# Nanobody substitutions against a lipoprotein

The target is a protein named simply Lipoprotein, possibly one domain of it.

Target sequence: MQRTTDMKKSLLMLILLTSCNAFADKIPNSIENLIAVFDTRTHSLESGVLSIKYSKQKLHIDAADAMFEGICTDLSMHKWKPETIKKIRLLNVSLDQGFEIDAGGAECKKTGKMTFDEARAYRQGFIKPIP

Starting nanobody, numbered sequentially rather than by an antibody scheme: QVQLQESGGGLVQAGGSLRLSCAASERLESLFAVGWFRQAPGREREFLAQIFRNGKLIYYAESVKDRTTISRDNAKNTVYLEMNNLNADDTGIYFCAASVGFFSFRADRYDYWGQGTQVTVSS

Backbone model:
Amino acid sequence: MQRTTDMKKSLLMLILLTSCNAFADKIPNSIENLIAVFDTRTHSLESGVLSIKYSKQKLHIDAADAMFEGICTDLSMHKWKPETIKKIRLLNVSLDQGFEIDAGGAECKKTGKMTFDEARAYRQGFIKPIP
Amino acid sequence: QVQLQESGGGLVQAGGSLRLSCAASERLESLFAVGWFRQAPGREREFLAQIFRNGKLIYYAESVKDRTTISRDNAKNTVYLEMNNLNADDTGIYFCAASVGFFSFRADRYDYWGQGTQVTVSS
């Protein structure tokens, strides 16, 4: 009984480690530098979903607006492939509050001919609270 | 409330270099971003470069990136702009500006501005 339980835990740990190595996406270096402008704990990119855990307990919508603006500005400056980021998830330190942005590089490119105010309004339309 | 003072402008020969300084009244790490702009006569302000509060994120305008360097000295609260291989089109007033929370390189998103320093490139 106890050996079987320990084997299942060990196998799950090995599968998770192997799966992480096999499926982790490379974050553009400039996006790494952008994330480091904010006070964050961890981040990852998996299947086009950029997830960022902040150090703060409560995220205001301005943080989501700033991160999305930053990602779009970085795309215009460093021209990484727009499909690299398809969704952005921002979470507090406890993982129970934050924002989901159902948008990424493709939506950033659409702002290229917009005014600043138009682009900001367009981006804000994708930002939804969690929960 | 942030005060910025540019220095290092003047007359420069074509093919020469400039190095401008921007002294800030606040610690650079407390400013979200510091940028350099220039304005040629009859034209709008043109973004050149910006450096963010982590000192690692740096953006350059495509038109000048091959000959331009932005840097900073945190101990002196000073941001520098170096530009090489100057030509007559580089003549203008060079401004330092600071943003309190925006990534945009648009001039209207910078909250504090220096008074500017004139750079004149002669042939």

Nothing here is measured: both the structures and the outcomes are computed predictions.

## 1. Phe32Trp/Tyr59Leu

With Phe32Trp/Tyr59Leu, binding is expected to decrease sharply relative to the starting design, our first baseline. Originally, binder Phe32 in CDR1 rests on target Val37, while Tyr59 in CDR2 lies against target Thr73, Asp74, Met77 and His78 and hydrogen-bonds to Asp74. The variant cannot be placed reliably on the target, so its contacts offer no explanation, and neither substitution can be blamed alone.

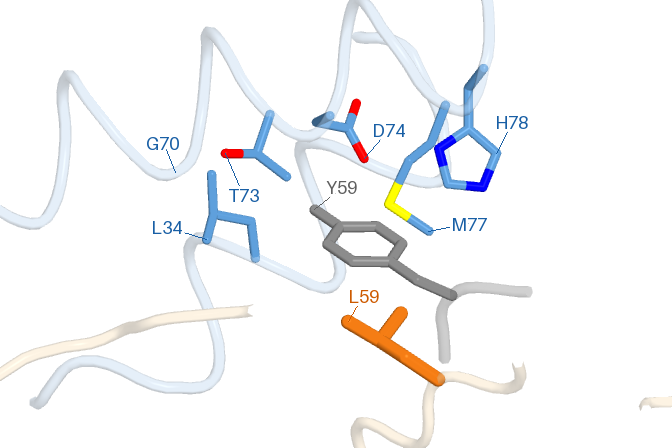
Tyr59Leu near target Thr73, Asp74, Met77 and His78, with the old side chain gray, the new one orange and target residues blue. In every panel, a dashed line is a polar contact in that particular model; the text follows the consensus of the predictions, so the two can differ.

## 2. Arg53Val

In the model, Arg53Val renders the binder far less sticky toward the target. This CDR2 arginine lies against target Val37 and hydrogen-bonds to its backbone. Valine is short, has no side-chain donor and only grazes Val37, so lost reach and bonding are plausible causes. In CDR3, Phe103 also loses its backbone hydrogen bond to target Glu69.

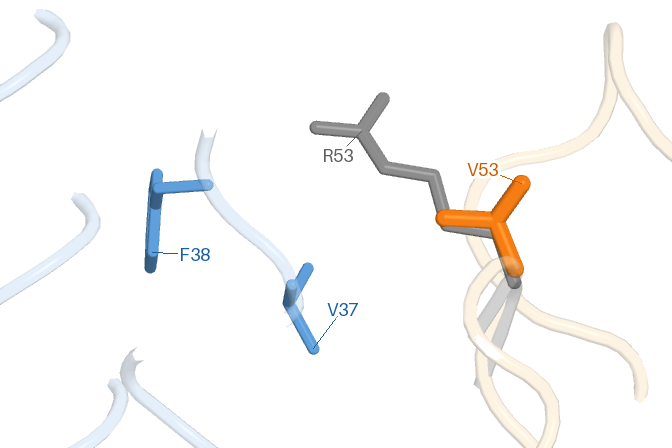
Arg53Val beside target Val37 and Phe38.

## 3. Asn54Gly

Where Asn54Gly is made, predicted affinity slips. Asn54 in CDR2 hydrogen-bonds to the backbone of target Asn33 and touches target Val37. Glycine keeps no lasting contact, and neighboring binder Arg53 stops packing against Val37. The small amide probably helps seat this loop on the target helix.

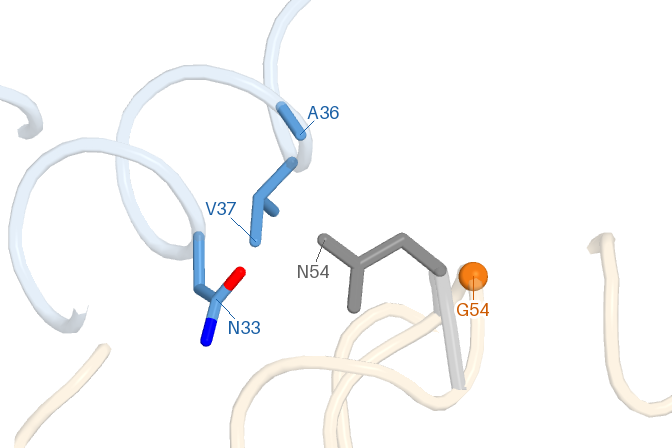
Asn54Gly beside target Asn33, Ala36 and Val37.

## 4. Lys56Arg/Ser104Pro

Against the target, Lys56Arg/Ser104Pro is predicted to perform worse than the baseline. CDR2 position 56 stays peripheral: lysine brushes target Asn33, and arginine brushes Asn33 and Ala36. In CDR3, proline gives up serine's contact with target Phe116, and binder Phe103 loses its backbone bond to target Glu69. Proline's restricted backbone may distort the loop here, though its effect is not isolated.

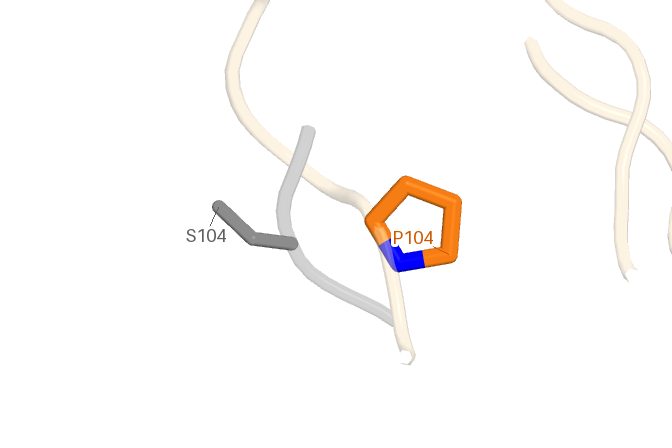
Ser104Pro, with the old binder laid onto the new pose and no target residue close enough to draw.

## 5. Tyr59His/Arg106Tyr

Once Tyr59His/Arg106Tyr is introduced, binding is expected to increase relative to the baseline. His59 keeps the hydrogen bond to target Asp74 and the packing against Met77, although its smaller ring covers less surface. At CDR3 position 106, tyrosine meets target Phe116 just as arginine does. An aromatic partner may suit that ring better, but either substitution could be responsible. Both carry forward into the new baseline.

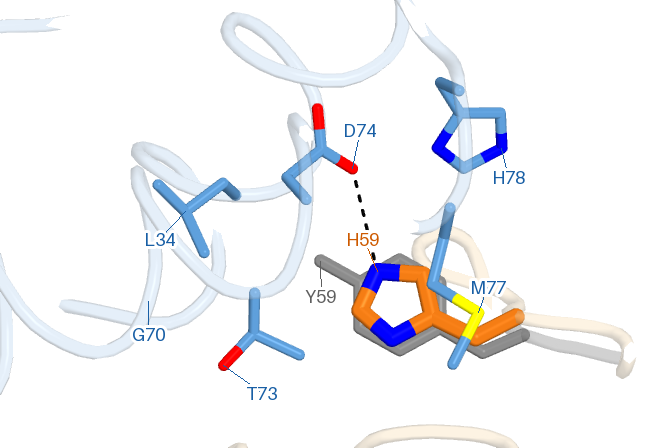
Tyr59His among target Thr73, Asp74, Met77 and His78.

## 6. Asp108Glu

Asp108Glu makes the modelled binder stickier toward the target. Aspartate at this CDR3 position has no stable contact, whereas glutamate reaches target Phe116. The charge is unchanged, which suggests that the extra methylene matters.

The interface also shifts elsewhere. Binder Phe32 gains target Phe38 and binder Phe52 gains target Leu34 and Val37, while some other CDR2 contacts lapse. Glu108 joins the baseline.

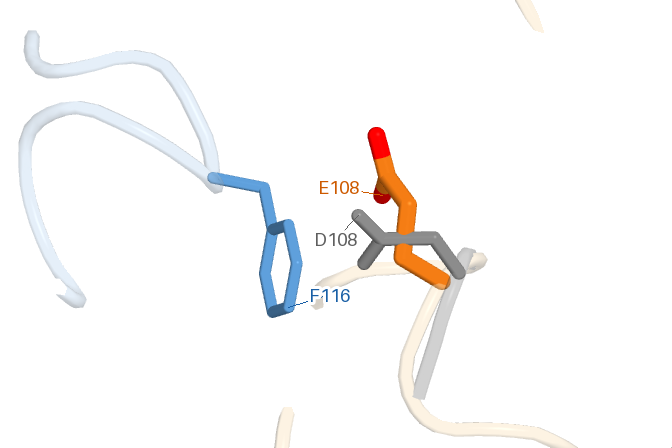
Asp108Glu beside target Phe116, with the old binder laid onto the new pose.

## 7. Phe103Pro

Where Phe103Pro is made, computed affinity falls steeply. Phe103 in CDR3 sits on a hydrophobic patch formed by target Leu34, Val37 and Phe38, and its backbone hydrogen-bonds to target Thr73. Proline holds no steady contact in this variant. Binder Phe102 picks up target Leu34, but that apparently does not make up for the loss.

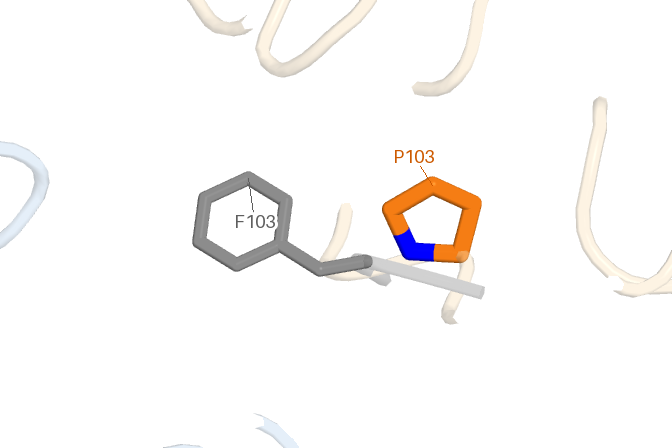
Phe103Pro, with the old binder laid onto the new pose and no target residue near enough to show.

## 8. Gly101Glu/Tyr106Phe

Gly101Glu/Tyr106Phe fares worse than the baseline in the prediction. Gly101 in CDR3 only skims target Ala66, and glutamate puts a negative charge near target Asp62. Phe106 retains the packing that tyrosine now makes against target Thr115, Phe116 and Ala119, but without the hydroxyl it loses a hydrogen bond to the backbone of target Met114. Charge repulsion, the missing bond or both could explain the decline.

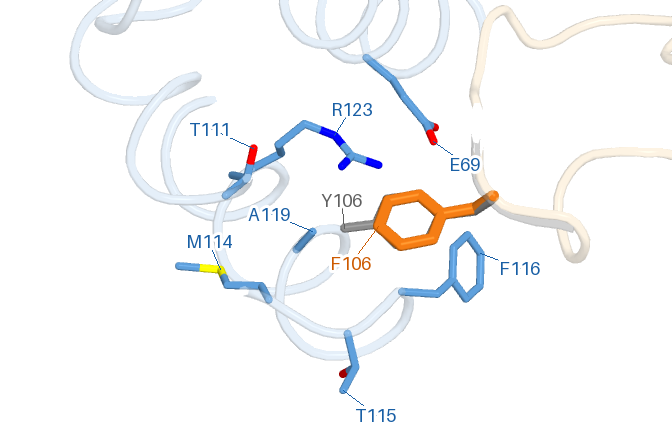
Tyr106Phe beside target Met114, Thr115, Phe116 and Ala119.

## 9. Phe32Leu/Lys56His

With Phe32Leu/Lys56His, binding is expected to stay about level with the baseline. Leu32 keeps phenylalanine's contact with target Phe38 but not Val37, and His56, like lysine, hardly reaches target Asn33. Binder Phe103 also loses its packing against target Val37 and Phe38, so the contacts do not readily explain the tolerance. Neither substitution is kept.

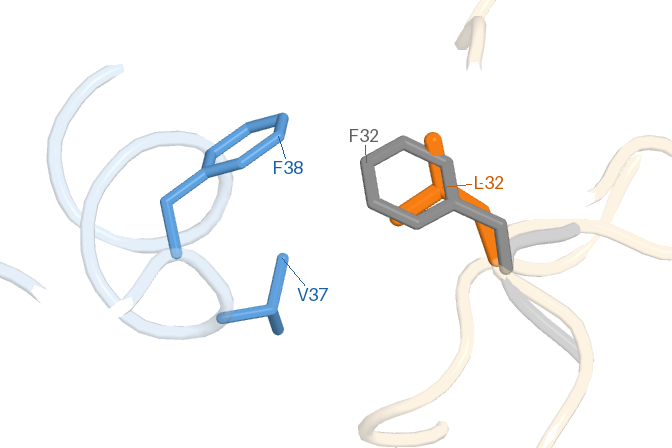
Phe32Leu beside target Val37 and Phe38.

## 10. Phe102Gly/Tyr106Arg

In the model, Phe102Gly/Tyr106Arg leaves the binder much less sticky. Phe102 in CDR3 covers target Asp65 and Ala66, whereas glycine merely grazes target Glu69. Arg106 preserves the bond to the target Met114 backbone and the contact with Phe116, but gives up Thr115 and Ala119. Binder Ser104 also loses its hydrogen bond to target Glu69. Removing both rings probably costs packing, though their shares cannot be separated.

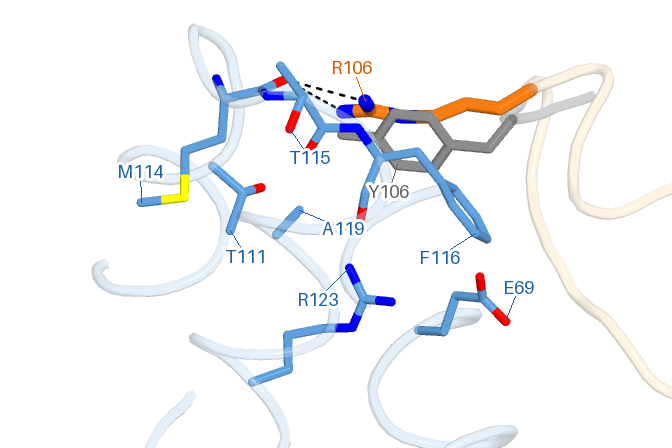
Tyr106Arg beside target Met114, Thr115, Phe116 and Ala119.

## 11. Lys56Glu/Tyr106Leu

Where Lys56Glu/Tyr106Leu is made, predicted affinity drops a long way. Glu56 sits more closely against target Asn33 than lysine does. Leu106, however, keeps only target Phe116, losing Thr115, Ala119 and the bond to Met114. Binder Phe32 and Phe52 also lose hydrophobic contacts. Leucine seems unable to cover tyrosine's site, although the charge reversal at binder position 56 may contribute.

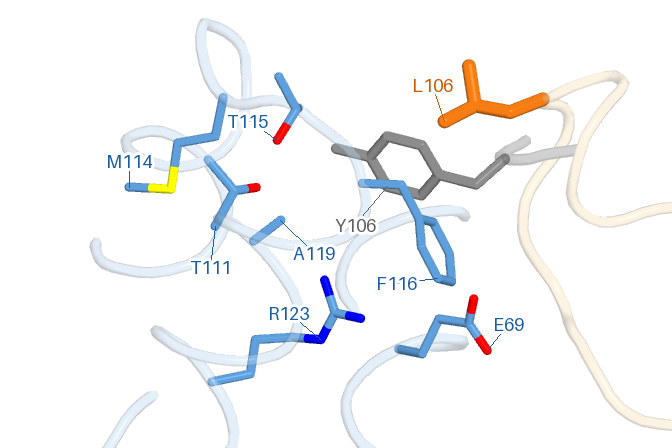
Tyr106Leu with target Met114, Thr115, Phe116 and Ala119.

## 12. Ser104Tyr

Against the target, Ser104Tyr is predicted to perform far worse than the baseline. Serine tucks against target Glu69 and hydrogen-bonds to it, while tyrosine makes only glancing contact. Binder Phe102 also loses target Asp65, and binder Phe103 loses target Val37. Both side chains carry a hydroxyl, but tyrosine holds it much farther out, on a ring that is probably too bulky here.

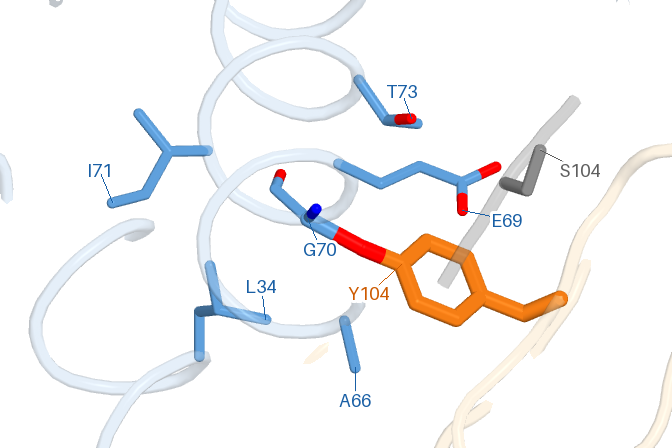
Ser104Tyr near target Ala66, Glu69, Gly70 and Thr73.

## 13. Arg53Leu/Tyr106Arg

Once Arg53Leu/Tyr106Arg is introduced, binding is expected to decrease greatly. Leu53 loses both the packing and the backbone hydrogen bond at target Val37, much as valine does. Arg106 again holds target Met114 and Phe116 without covering Thr115 or Ala119. Binder Ile58 also loses its backbone bond to target His78. Both substitutions plausibly contribute.

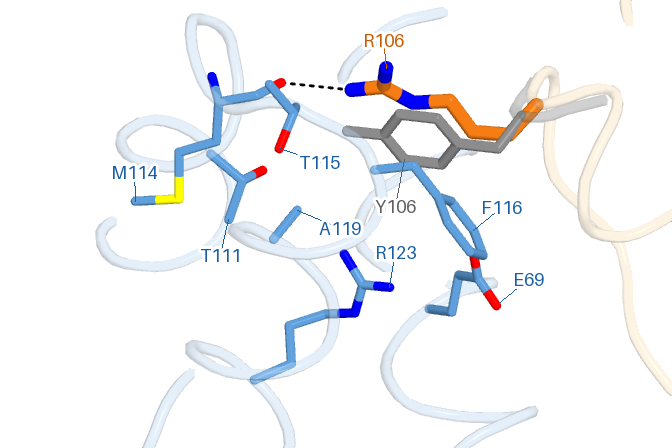
Tyr106Arg near target Met114, Thr115, Phe116 and Ala119.

## 14. Glu108Ser

Glu108Ser renders the modelled binder far less sticky. Serine loses glutamate's contact with target Phe116, and binder His59 no longer packs against target Thr73 and Asp74. Since aspartate also lacks the Phe116 contact and also trails glutamate, side-chain reach looks important at this position.

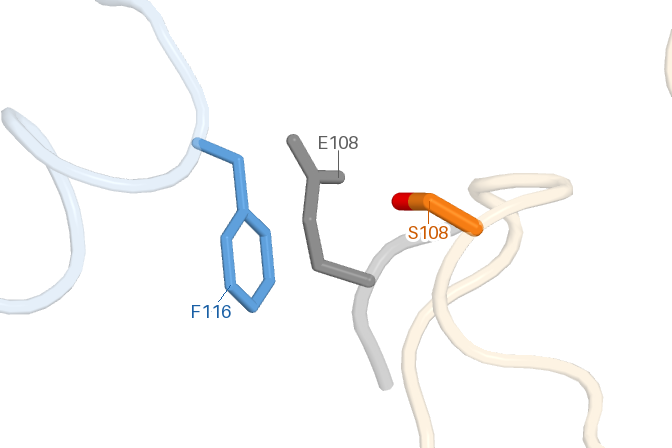
Glu108Ser beside target Phe116.

## 15. Phe102Asn/Phe103Trp

With Phe102Asn/Phe103Trp in place, computed affinity plunges. Position 102 leaves target Asp65 and Ala66 for target Phe38. Trp103 loses the hydrophobic patch and the backbone bond to target Thr73, and only brushes Ala66. The loop appears to rearrange, so the larger ring brings no extra packing. Which substitution drives this is unresolved.

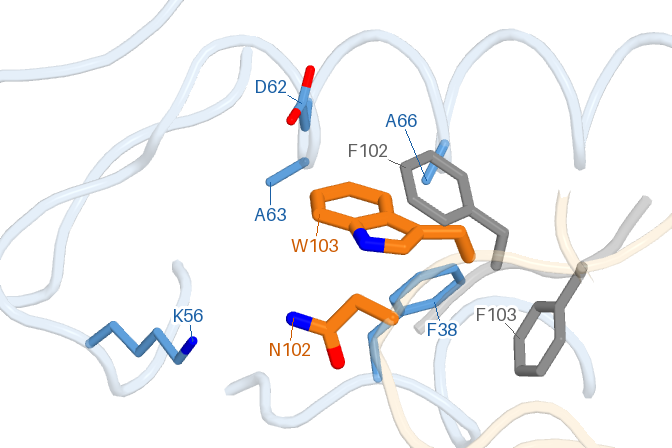
Phe102Asn/Phe103Trp near target Phe38, Asp62, Ala63 and Ala66, with the old binder laid onto the new pose.

## 16. Gly101Phe/Phe103Pro

Against the target, Gly101Phe/Phe103Pro is predicted to perform better than the baseline. Where glycine scarcely meets target Ala66, Phe101 lies across Asp62, Ala63 and Ala66. Pro103 keeps target Leu34 and Phe38 and adds Ala66 and Gly70, while giving up Val37 and the bond to Thr73. Binder Phe102 gains target Asp62.

Phe103Pro alone is strongly unfavorable in variant 7, so Phe101 changes how the proline is received. The new ring may anchor the loop in a position where proline fits against small helix residues. Phe101 is not tested alone, so whether proline adds anything is unknown. Both substitutions enter the baseline.

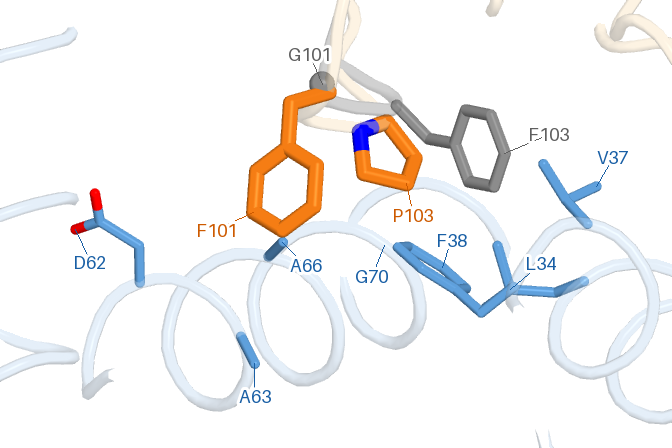
Gly101Phe/Phe103Pro against target Leu34, Phe38, Asp62, Ala63, Ala66 and Gly70.

## 17. Ser104Asn

With Ser104Asn, binding is expected to decrease sharply relative to the baseline. Asparagine keeps serine's packing and hydrogen bond at target Glu69 and adds both at Thr73, so its own contacts do not explain the result. Elsewhere, binder His59, Phe101 and Phe102 lose packing against target Asp74, Ala63 and Asp62, respectively. Even a modestly larger side chain may push other parts of the binder out of place.

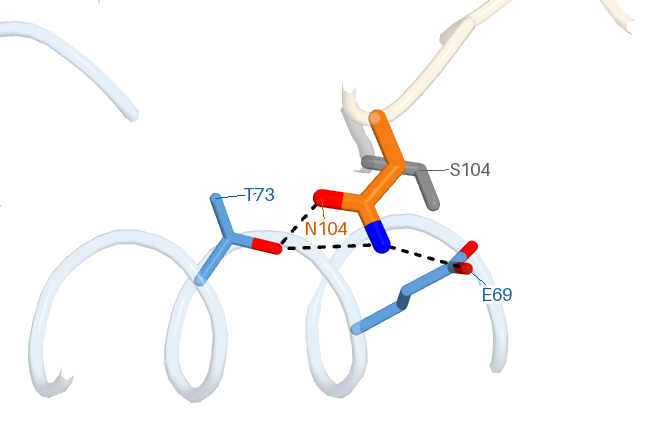
Ser104Asn beside target Glu69 and Thr73.

## 18. Tyr106Asn/Arg109Pro

In the model, Tyr106Asn/Arg109Pro makes the binder much less sticky. Asn106 trades tyrosine's packing and its bond to target Met114 for faint contacts with target Glu69, Thr73 and Phe116. Arg109 in CDR3 forms salt bridges with target Asp65 and Glu69 and leans on Phe116, all of which proline loses. Any relief from removing a positive charge near target Arg120 and Arg123 seems outweighed, though the two substitutions are not separated.

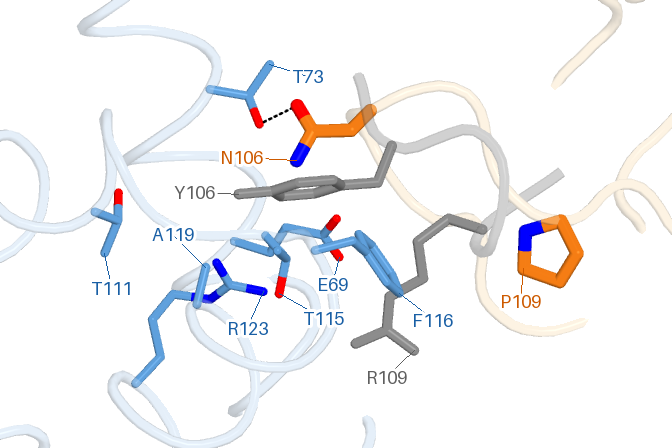
Tyr106Asn/Arg109Pro near target Glu69, Thr73, Phe116 and Arg123.

## What this target wants from a binder

The best design is variant 16, which carries Tyr59His/Gly101Phe/Phe103Pro/Arg106Tyr/Asp108Glu. It is predicted to bind far better than the start, with a confidently modelled interface.

Final sequence: QVQLQESGGGLVQAGGSLRLSCAASERLESLFAVGWFRQAPGREREFLAQIFRNGKLIHYAESVKDRTTISRDNAKNTVYLEMNNLNADDTGIYFCAASVFFPSFYAERYDYWGQGTQVTVSS

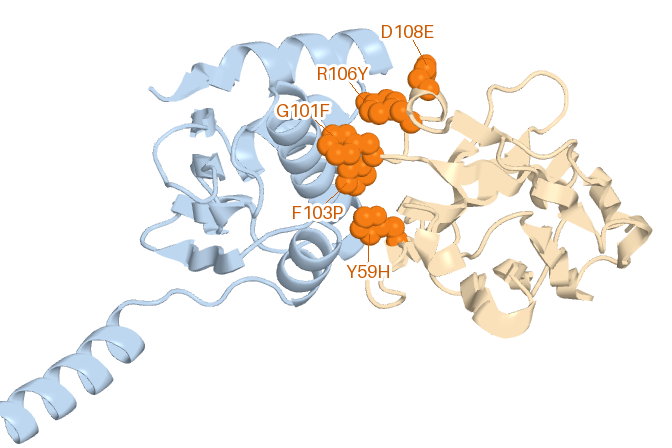
The whole final complex, with the target pale blue, the binder pale orange and side chains that differ from the start as orange spheres.

The predictions favor a CDR3 that spreads nonpolar side chains over the target helices. Binder Phe101 and Phe102 cover the stretch from target Asp62 to Ala66, while Pro103, when accompanied by Phe101, meets target Leu34 and Phe38. Position 104 does best as a small serine bonded to target Glu69.

Around target Phe116, they favor tyrosine at binder position 106, offering both a ring and a hydrogen bond, and glutamate's reach at 108. Binder Arg109 pairs with target Asp65 and Glu69, and binder Phe105 lies on target Thr73 and Met77, although neither is tested alone.

In CDR2, the favored side chains are hydrogen bonders: Arg53 and Asn54 to the target backbone at Val37 and Asn33, and His59 to target Asp74. Binder positions 32 and 56 tolerate the leucine and histidine pairing.

The predictions argue against aliphatic residues at binder position 53, glycine at 54, larger residues at 104, shorter ones at 108, and Pro103 without Phe101. On the weaker evidence of paired substitutions, they also disfavor an acid at 101, losing the ring at 102 or 106, and proline at 109.